Nanobody design against a Desulfovibrionaceae acyl carrier protein

The target was an acyl carrier protein from Desulfovibrionaceae.

Target sequence: MQQKTPEEFLQFLADVLMYDEAPLAMQEPFPALVFDSTGKLMLAAAVEQEYGFSLSLDDLVSCRTPGEVYELINKRA

Starting nanobody, numbered sequentially along the chain: EVQLVESGGGLVQTGDSLRLSCAASGSDVSNGPMAWFRQAPGKQRELVARVLSSGDASYADFAKVRFTISRDTAKQTVYLQMSSLRPEDTAVYYCAVYVSGRRYWGQGTQVTVSS

In silico complex, binder last:
Amino acid sequence: MQQKTPEEFLQFLADVLMYDEAPLAMQEPFPALVFDSTGKLMLAAAVEQEYGFSLSLDDLVSCRTPGEVYELINKRA
Amino acid sequence: EVQLVESGGGLVQTGDSLRLSCAASGSDVSNGPMAWFRQAPGKQRELVARVLSSGDASYADFAKVRFTISRDTAKQTVYLQMSSLRPEDTAVYYCAVYVSGRRYWGQGTQVTVSS
């Protein structure tokens, strides 16, 4: 699978998390209501579908920004 | 082909309740997260609520008390129960699903709340 660019990854997150109100940024924290437990589960499901590996809530709890999620995914891909 | 069809909108009075439905068809829609959005005249579309196939849900702050999202996976249908409606809730309400790498949208259903 091709690695997403940072811009492609941010759009992937917006689509998965159903968040269109403001642009996400790699180095800024997720909006509080966007990356709650439901959002983490939505992201984990989409990552499994897109990349073929499983993320747990524990994996995502340590991530505060889109950039941290990006690095986590890229490390495991 | 993924298709989403919203229904249940209409003209109601302040304080009324209304239930919106969104029927989904197409491959793999039962597995994707679904959401309701709304767009009032002259404003940007905003998230109302999200729900997973498991039934886990989250809500925008304005919706947490008055709105409930739910899902019947067997019928591939998502609902939005709205109560204590206010004129500020007047908007076109859209259903969305994330499936197979993209987000799909319905055509929307109009909700109008009069004073």
């Amino acid at each position: 699978m091709q690695q997403k660019t940072p811009e492609e990854f941010l759009q992937f997150l917006a689509d998965v998390l159903m968040y269109d109100e403001a642009p996400l940024a790699m180095q800024e924290p997720f909006p509080a209501l966007v990356f709650d437990s439901t959002g983490k589960l939505m992201l984990a499901a989409a990552v499994e579908q897109e990349y073929g590996f499983s993320l747990s809530l524990d994996d995502l709890v340590s991530c505060r920004t889109p950039g941290e999620v990006y690095e986590l995914i890229n490390k495991r891909a | 082909e993924v298709q989403l069809v919203e229904s249940g909108g209409g003209l109601v009075q302040t304080g009324d309740s209304l239930r919106l439905s969104c029927a989904a068809s197409g491959s793999d829609v039962s597995n994707g997260p679904m959401a309701w959005f709304r767009q009032a005249p002259g404003k940007q579309r905003e998230l109302v609520a999200r729900v997973l196939s498991s039934g886990d849900a989250s809500y925008a702050d304005f919706a947490k008390v008055r709105f409930t999202i739910s899902r019947d996976t067997a019928k591939q249908t998502v609902y939005l129960q709205m109560s204590s409606l206010r004129p500020e809730d007047t908007a076109v309400y859209y259903c969305a699903v994330y499936v197979s790498g993209r987000r799909y949208w319905g055509q929307g259903t109009q909700v109008t709340v009069s004073s």

Every structure and binding effect described here was computed, and nothing was measured.

The first mutant, R50V with Y98V, was predicted to bind worse than the starting design, which remained the running best. The binder's Arg50 had formed a salt bridge with target Asp36 and hydrogen bonds to the backbone of Leu17, Leu33 and Val34, while the binder's Tyr98 had rested against target Asp15 and Val16. The mutant could not be placed reliably, but valine presumably lacked the reach and charge to replace the arginine.

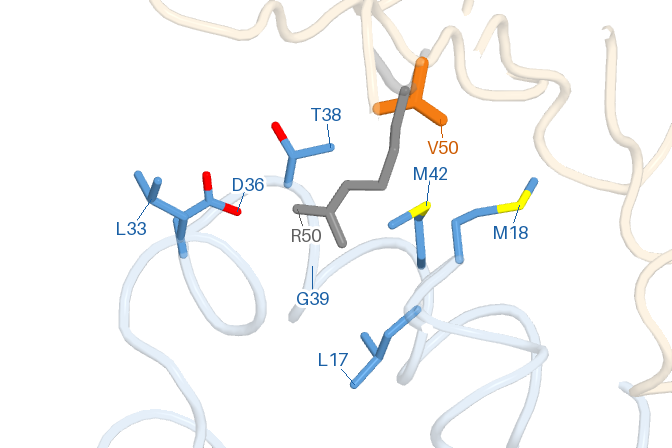
R50V is shown near target Leu17, Leu33 and Asp36, with the old side chain gray, the new one orange and target residues blue. Only one of the repeated predictions is pictured each time, with dashes for its possible hydrogen bonds; a bond that most other predictions lack is treated as absent in the text.

The predicted affinity conferred by R50K and L52I exceeded that of the running best. In the binder's CDR2, Lys50 kept the salt bridge to target Asp36 and the bonds to the Leu33 and Val34 backbone, while Ile52 stayed against target Leu41 and Met42. In the framework, Arg45 gained a salt bridge to target Asp20, and Glu46 no longer sat near the like charge of target Glu21. The pair may have let the whole binder settle more favorably. Both changes were carried forward.

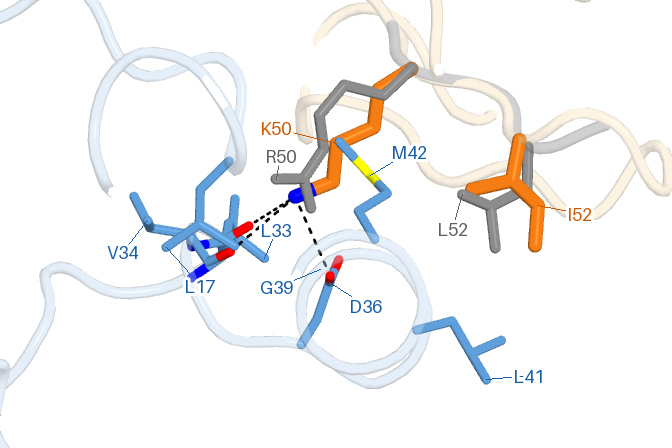
R50K and L52I are shown with target Val34, Asp36, Leu41 and Met42.

The model indicated that P33H with M34L strengthened the interface. In CDR1, Pro33 had touched target Met18 and Met42. His33 kept the Met42 contact and added a hydrogen bond to its backbone, which proline cannot donate. Binder residue 34 only grazed target Met18 before and after. Elsewhere, the binder's Arg103 gained a bond to the backbone of target Ala14 and lost its packing against Met18. The histidine offered the more direct explanation, though it was not tested alone. Both changes joined the running best.

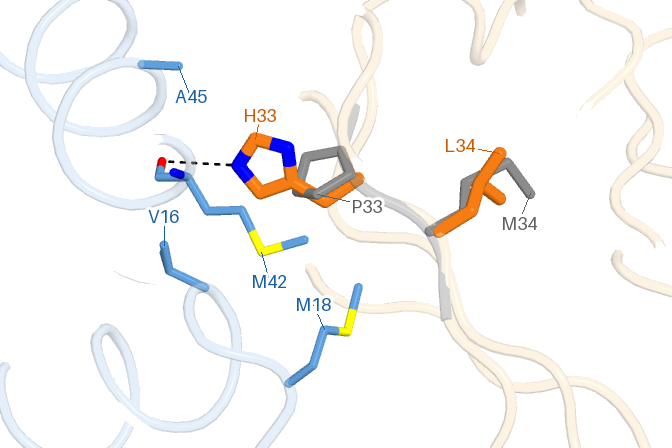
P33H and M34L are shown with target Val16, Met18 and Met42.

Against the running best, K50R with R103K was predicted to be far worse. The binder's Arg50 kept the bridge to target Asp36 and bonded to more of the target backbone than lysine had. In CDR3, Lys103 still paired with target Asp15 but lost the bridge to Asp20 and the bonds to the Ala14 and Tyr19 backbone. A compact amine probably could not span the partners reached by arginine's broad guanidinium group.

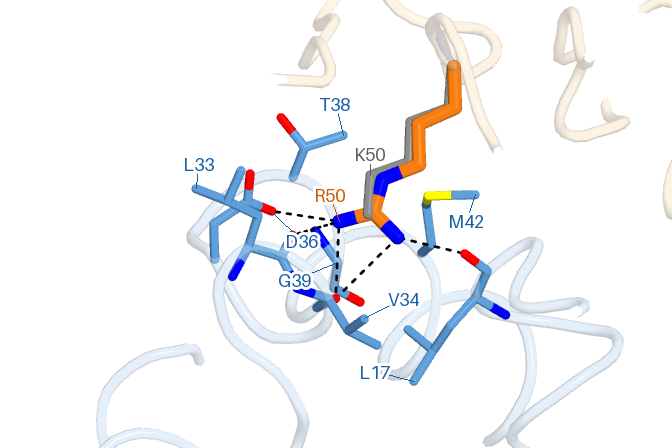
K50R is shown with target Leu17, Leu33, Val34 and Asp36.

With V29I, G32A, S54T and D56S, computed affinity rose above that of the running best. Binder positions 29, 32 and 54 had no lasting contact with the target in either form, and Ser56 hydrogen-bonded to target Thr38 as aspartate had. New contacts linked the binder's His33 to target Val16, its Lys50 to the target's Leu17 backbone, and its Ala57 backbone to target Thr38. Removing a negative charge near an acidic target may have helped, as may subtle reshaping of the loops. All four changes were kept.

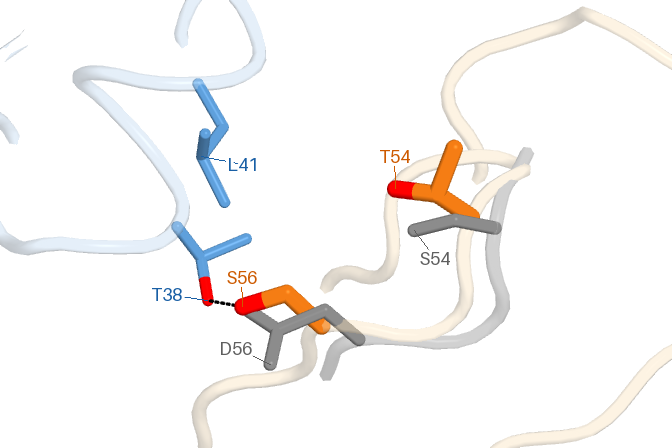
D56S and S54T are shown with target Thr38 and Leu41.

In the model, L34R with A57P weakened the interface. The binder's Ala57 had hydrogen-bonded through its backbone to target Thr38. Proline, which has no amide hydrogen, lost that bond, plausibly explaining the decline, although the binder's Ser56 switched to a backbone bond with the same threonine. Binder Arg34, like leucine, only brushed target Met18 and Met42.

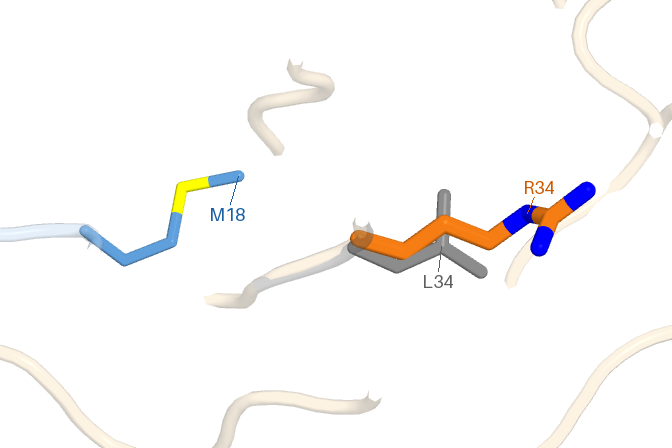
L34R is shown with target Met18.

The mutant carrying S56I and Y98I came out far worse than the running best in the prediction, with no dependable bound arrangement. Isoleucine could supply neither the hydroxyl that binder Ser56 offered target Thr38 nor the flat ring that binder Tyr98 laid against target Asp15 and Val16. Either loss could have mattered.

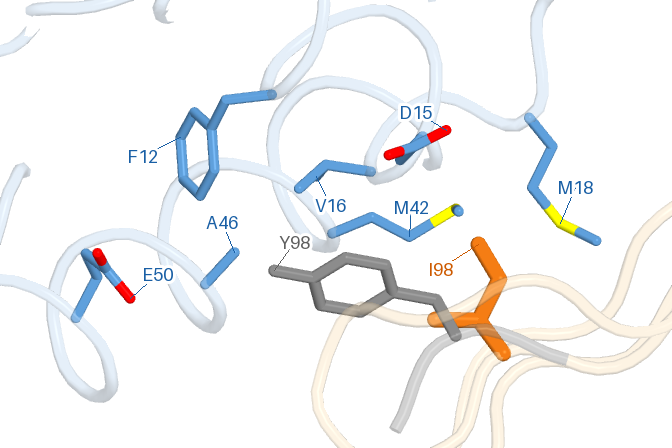
Y98I is shown with target Phe12, Asp15 and Val16.

The affinity expected from L34V, I52L, S58A and R103F trailed that of the running best by a wide margin. The new contacts were uncertain. Alanine removed the hydroxyl of binder Ser58, which had bonded to target Asp36, and phenylalanine removed the charge that paired binder Arg103 with target Asp15. These seemed likelier causes than the two conservative changes.

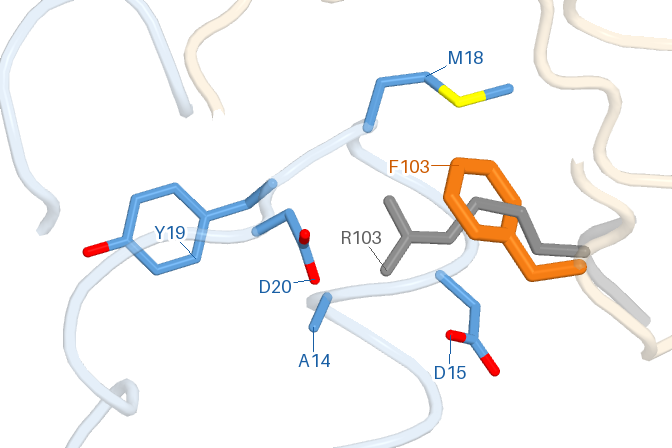
R103F is shown laid onto the earlier design's pose, near target Ala14, Asp15 and Tyr19.

Modelling suggested that V51A, I52D, Y98H and R103K greatly weakened the interface. The binder's Asp52 lost contact with target Leu41 and put a charge beside Met42, probably a poor match for that hydrophobic patch. Its Lys103 kept the bridge to target Asp15 but lost the Ala14 backbone bond. Binder His98 preserved tyrosine's contacts, and Ala51 remained peripheral. The binder's His33 also lost its bond to the backbone of target Met42, so the disturbance appeared to spread.

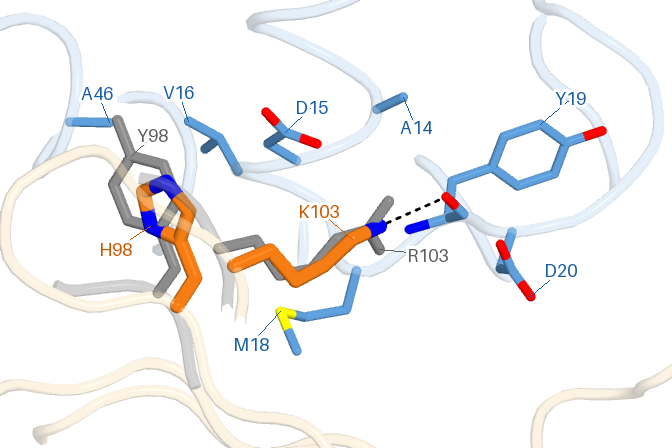
R103K and Y98H are shown with target Ala14, Asp15, Val16 and Tyr19.

Compared with the running best, the combination of L34I, S58L, Y59S and Y98W was computed to be far worse, and its position on the target was unresolved. Leucine's side chain could not reproduce the hydrogen bond from binder Ser58 to target Asp36, and tryptophan may have fitted poorly against target Asp15 and Val16. Binder positions 34 and 59 had made only glancing contact.

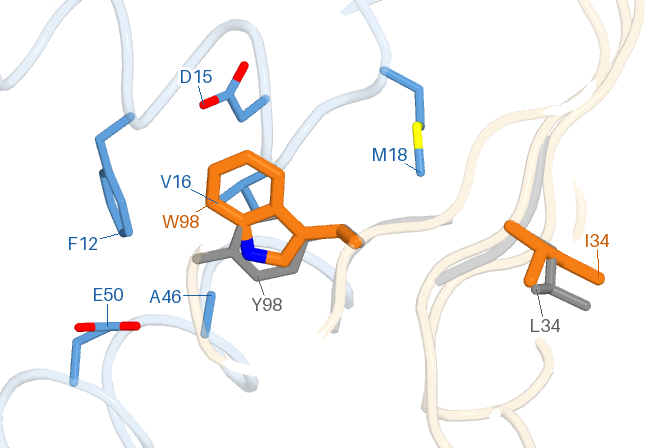
Y98W and L34I are shown laid onto the earlier design's pose, near target Asp15, Val16 and Met18.

The modelled affinity with H33F, K50R, I52L and T54S fell below that of the running best. The binder's Phe33 reached target Ala45 but gave up histidine's bond to the Met42 backbone. Its Arg50 kept lysine's polar contacts, Leu52 covered the same residues as isoleucine, and Ser54 stayed out of steady contact. The missing hydrogen bond was a plausible cost, though this mutant also reversed the earlier favorable pair at positions 50 and 52.

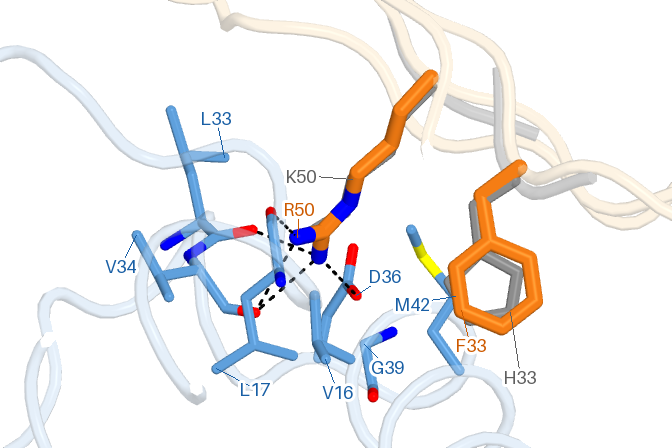
K50R and H33F are shown with target Val16, Leu17, Asp36 and Met42.

According to the model, I52N with Y98V left the interface much weaker. The binder's Asn52 lost target Leu41, as aspartate had, suggesting that even an uncharged polar group suited this patch poorly. The binder's Val98 touched target Val16 and Met18 but no longer Asp15, and its Lys50 lost the bond to the backbone of target Leu17.

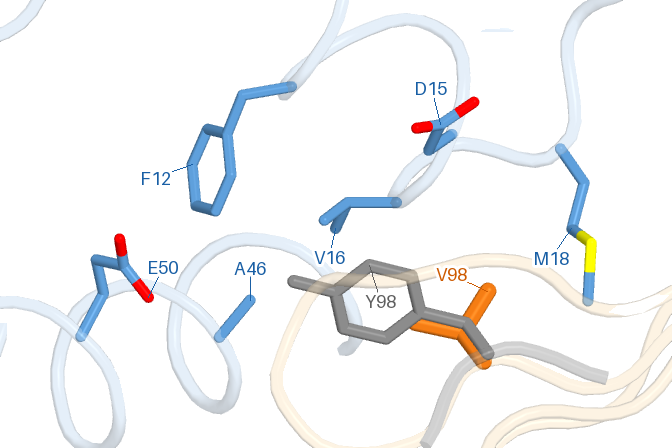
Y98V is shown with target Asp15, Val16 and Met18.

The prediction for H33F, L34V, Y98F and R103K was far worse than for the running best. The binder's Phe33 spread onto target Ala45 and Ala46, its Phe98 retained tyrosine's packing, and its Val34 remained marginal. However, the bonds from binder position 33 to the target's Met42 backbone, and from position 103 to the target's Ala14 and Tyr19 backbone, disappeared. Extra nonpolar contact apparently did not compensate.

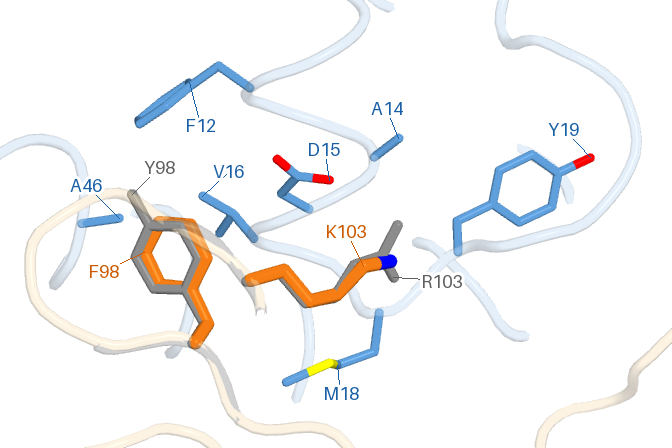
R103K and Y98F are shown with target Ala14, Asp15, Val16 and Tyr19.

Predicted affinity after S56Y, A57V, G101D and R103L lagged far behind that of the running best, and no trustworthy complex emerged. Leucine could not maintain the salt bridge from binder Arg103 to target Asp15, and Asp101 added negative charge to a binder facing an acidic surface. The larger residues at binder positions 56 and 57 may also have disturbed the bonds to target Thr38.

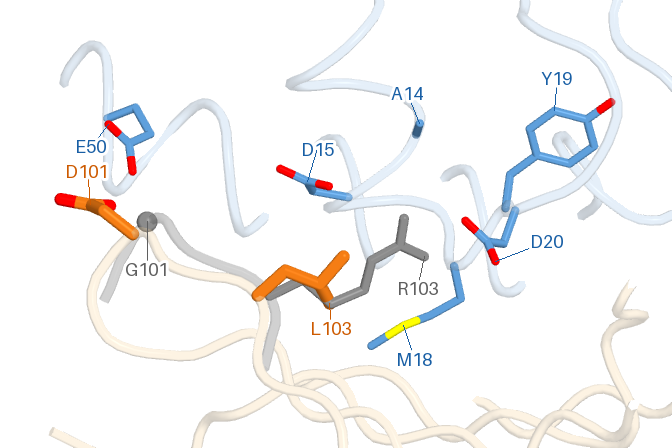
R103L and G101D are shown laid onto the earlier design's pose, near target Asp15, Asp20 and Glu50.

The model had S58M, Y59P, Y98F and G101R weakening the interface severely. With no reliable placement, the contacts could not explain the result. Methionine lacked the hydroxyl that binder Ser58 presented to target Asp36, and the neighboring proline might have distorted the binder's backbone.

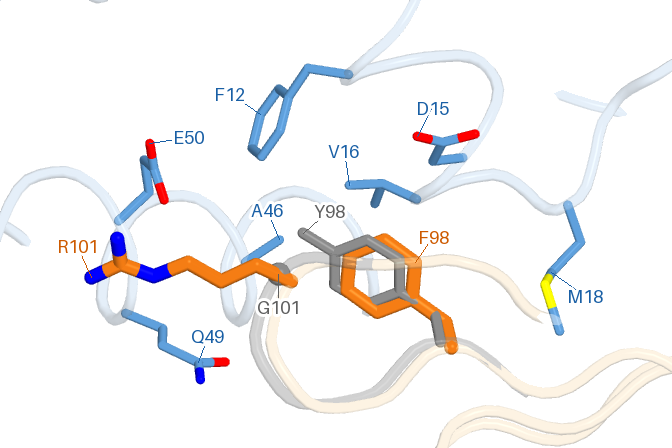
Y98F and G101R are shown with target Asp15, Val16, Gln49 and Glu50.

Set beside the running best, S56Y with Y98K was predicted to bind far worse, and its binding geometry was unclear. Tyrosine may have been too bulky where binder Ser56 met target Thr38. Lysine at binder position 98 offered a positive charge near target Asp15 but sacrificed the ring that had lain against that helix.

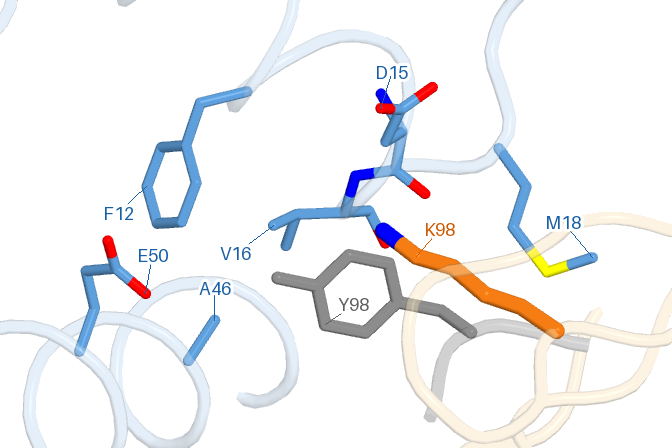
Y98K is shown with target Asp15, Val16 and Glu50.

The computed affinity conferred by H33L and S58Q trailed that of the running best. The binder's Leu33 still touched target Val16 and Met42, and its Gln58 lay against target Asp36 and Thr38, but neither kept its predecessor's hydrogen bond. A new bond from binder Tyr98 to target Glu50 apparently did not make up the difference.

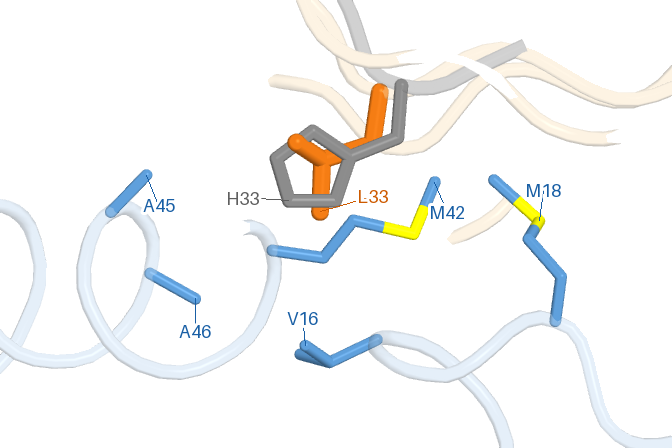
H33L is shown with target Val16, Met42 and Ala45.

As modelled, I52F with R103F weakened the interface sharply and left no credible bound position. Phenylalanine kept binder position 52 hydrophobic but may have crowded target Leu41 and Met42. At binder position 103, it could replace neither the salt bridge nor the side-chain hydrogen bonds of arginine.

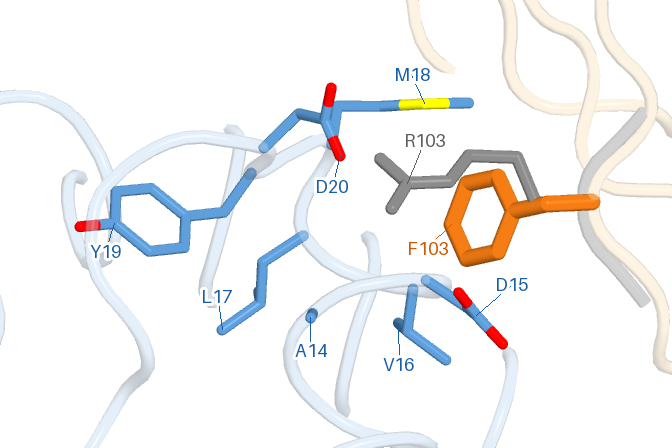
R103F is shown laid onto the earlier design's pose, near target Ala14, Asp15, Tyr19 and Asp20.

Relative to the running best, S58Y with R103Y was predicted to be far worse, again without a settled placement. Although tyrosine can hydrogen-bond, it was probably too long to stand in for binder Ser58 beside target Asp36, and it lacked the charge that binder Arg103 brought to target Asp15.

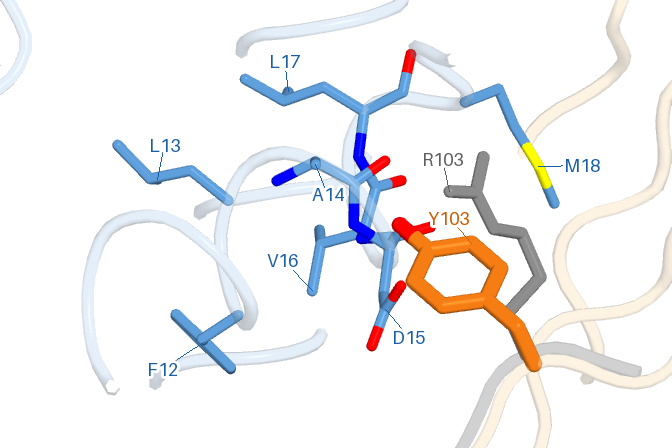
R103Y is shown laid onto the earlier design's pose, near target Ala14, Asp15 and Met18.

The best design overall was the fifth mutant, which carried V29I, G32A, P33H, M34L, R50K, L52I, S54T and D56S. It was predicted to bind far better than the starting design, and its interface was modelled with confidence.

Final sequence: EVQLVESGGGLVQTGDSLRLSCAASGSDISNAHLAWFRQAPGKQRELVAKVISTGSASYADFAKVRFTISRDTAKQTVYLQMSSLRPEDTAVYYCAVYVSGRRYWGQGTQVTVSS

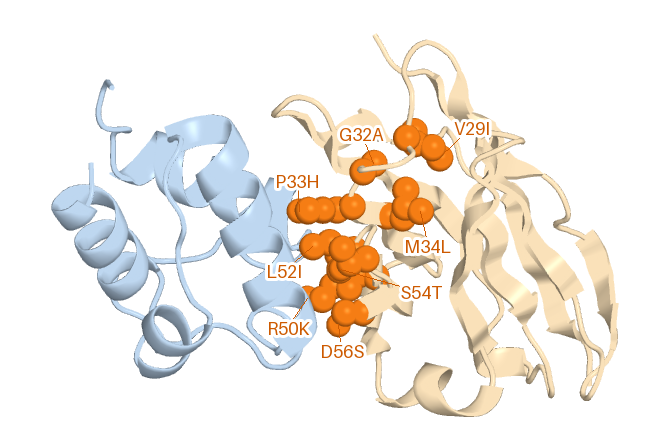
The whole final complex is shown with the target pale blue, the binder pale orange and the side chains that differ from the start as orange spheres.

The predictions favored a binder that met this target's acidic residues with positive charge and its exposed backbone with hydrogen bond donors. The binder's Lys50 engaged target Asp36 and the backbone of Leu17, Leu33 and Val34. Its Arg103 engaged target Asp15 and the backbone of Ala14 and Tyr19, and its Arg45 paired with target Asp20. The favored packing residues were Ile52 against target Leu41 and Met42, Tyr98 against target Asp15 and Val16, and His33, which both touched and hydrogen-bonded to target Met42. The binder's Ala35 and Phe37, never varied, covered target Met18. Small residues at binder positions 56 to 58 preserved the bonds to target Thr38 and Asp36.

The predictions disfavored every mutant that replaced the binder's Arg103 or Tyr98, even conservatively. They also argued against polar or aromatic residues at binder position 52, bulk at 56 or 58, proline at 57, a return to arginine at 50, and exchanging His33 for a purely nonpolar side chain. Because every mutant combined changes, each of these single-position preferences remained an inference.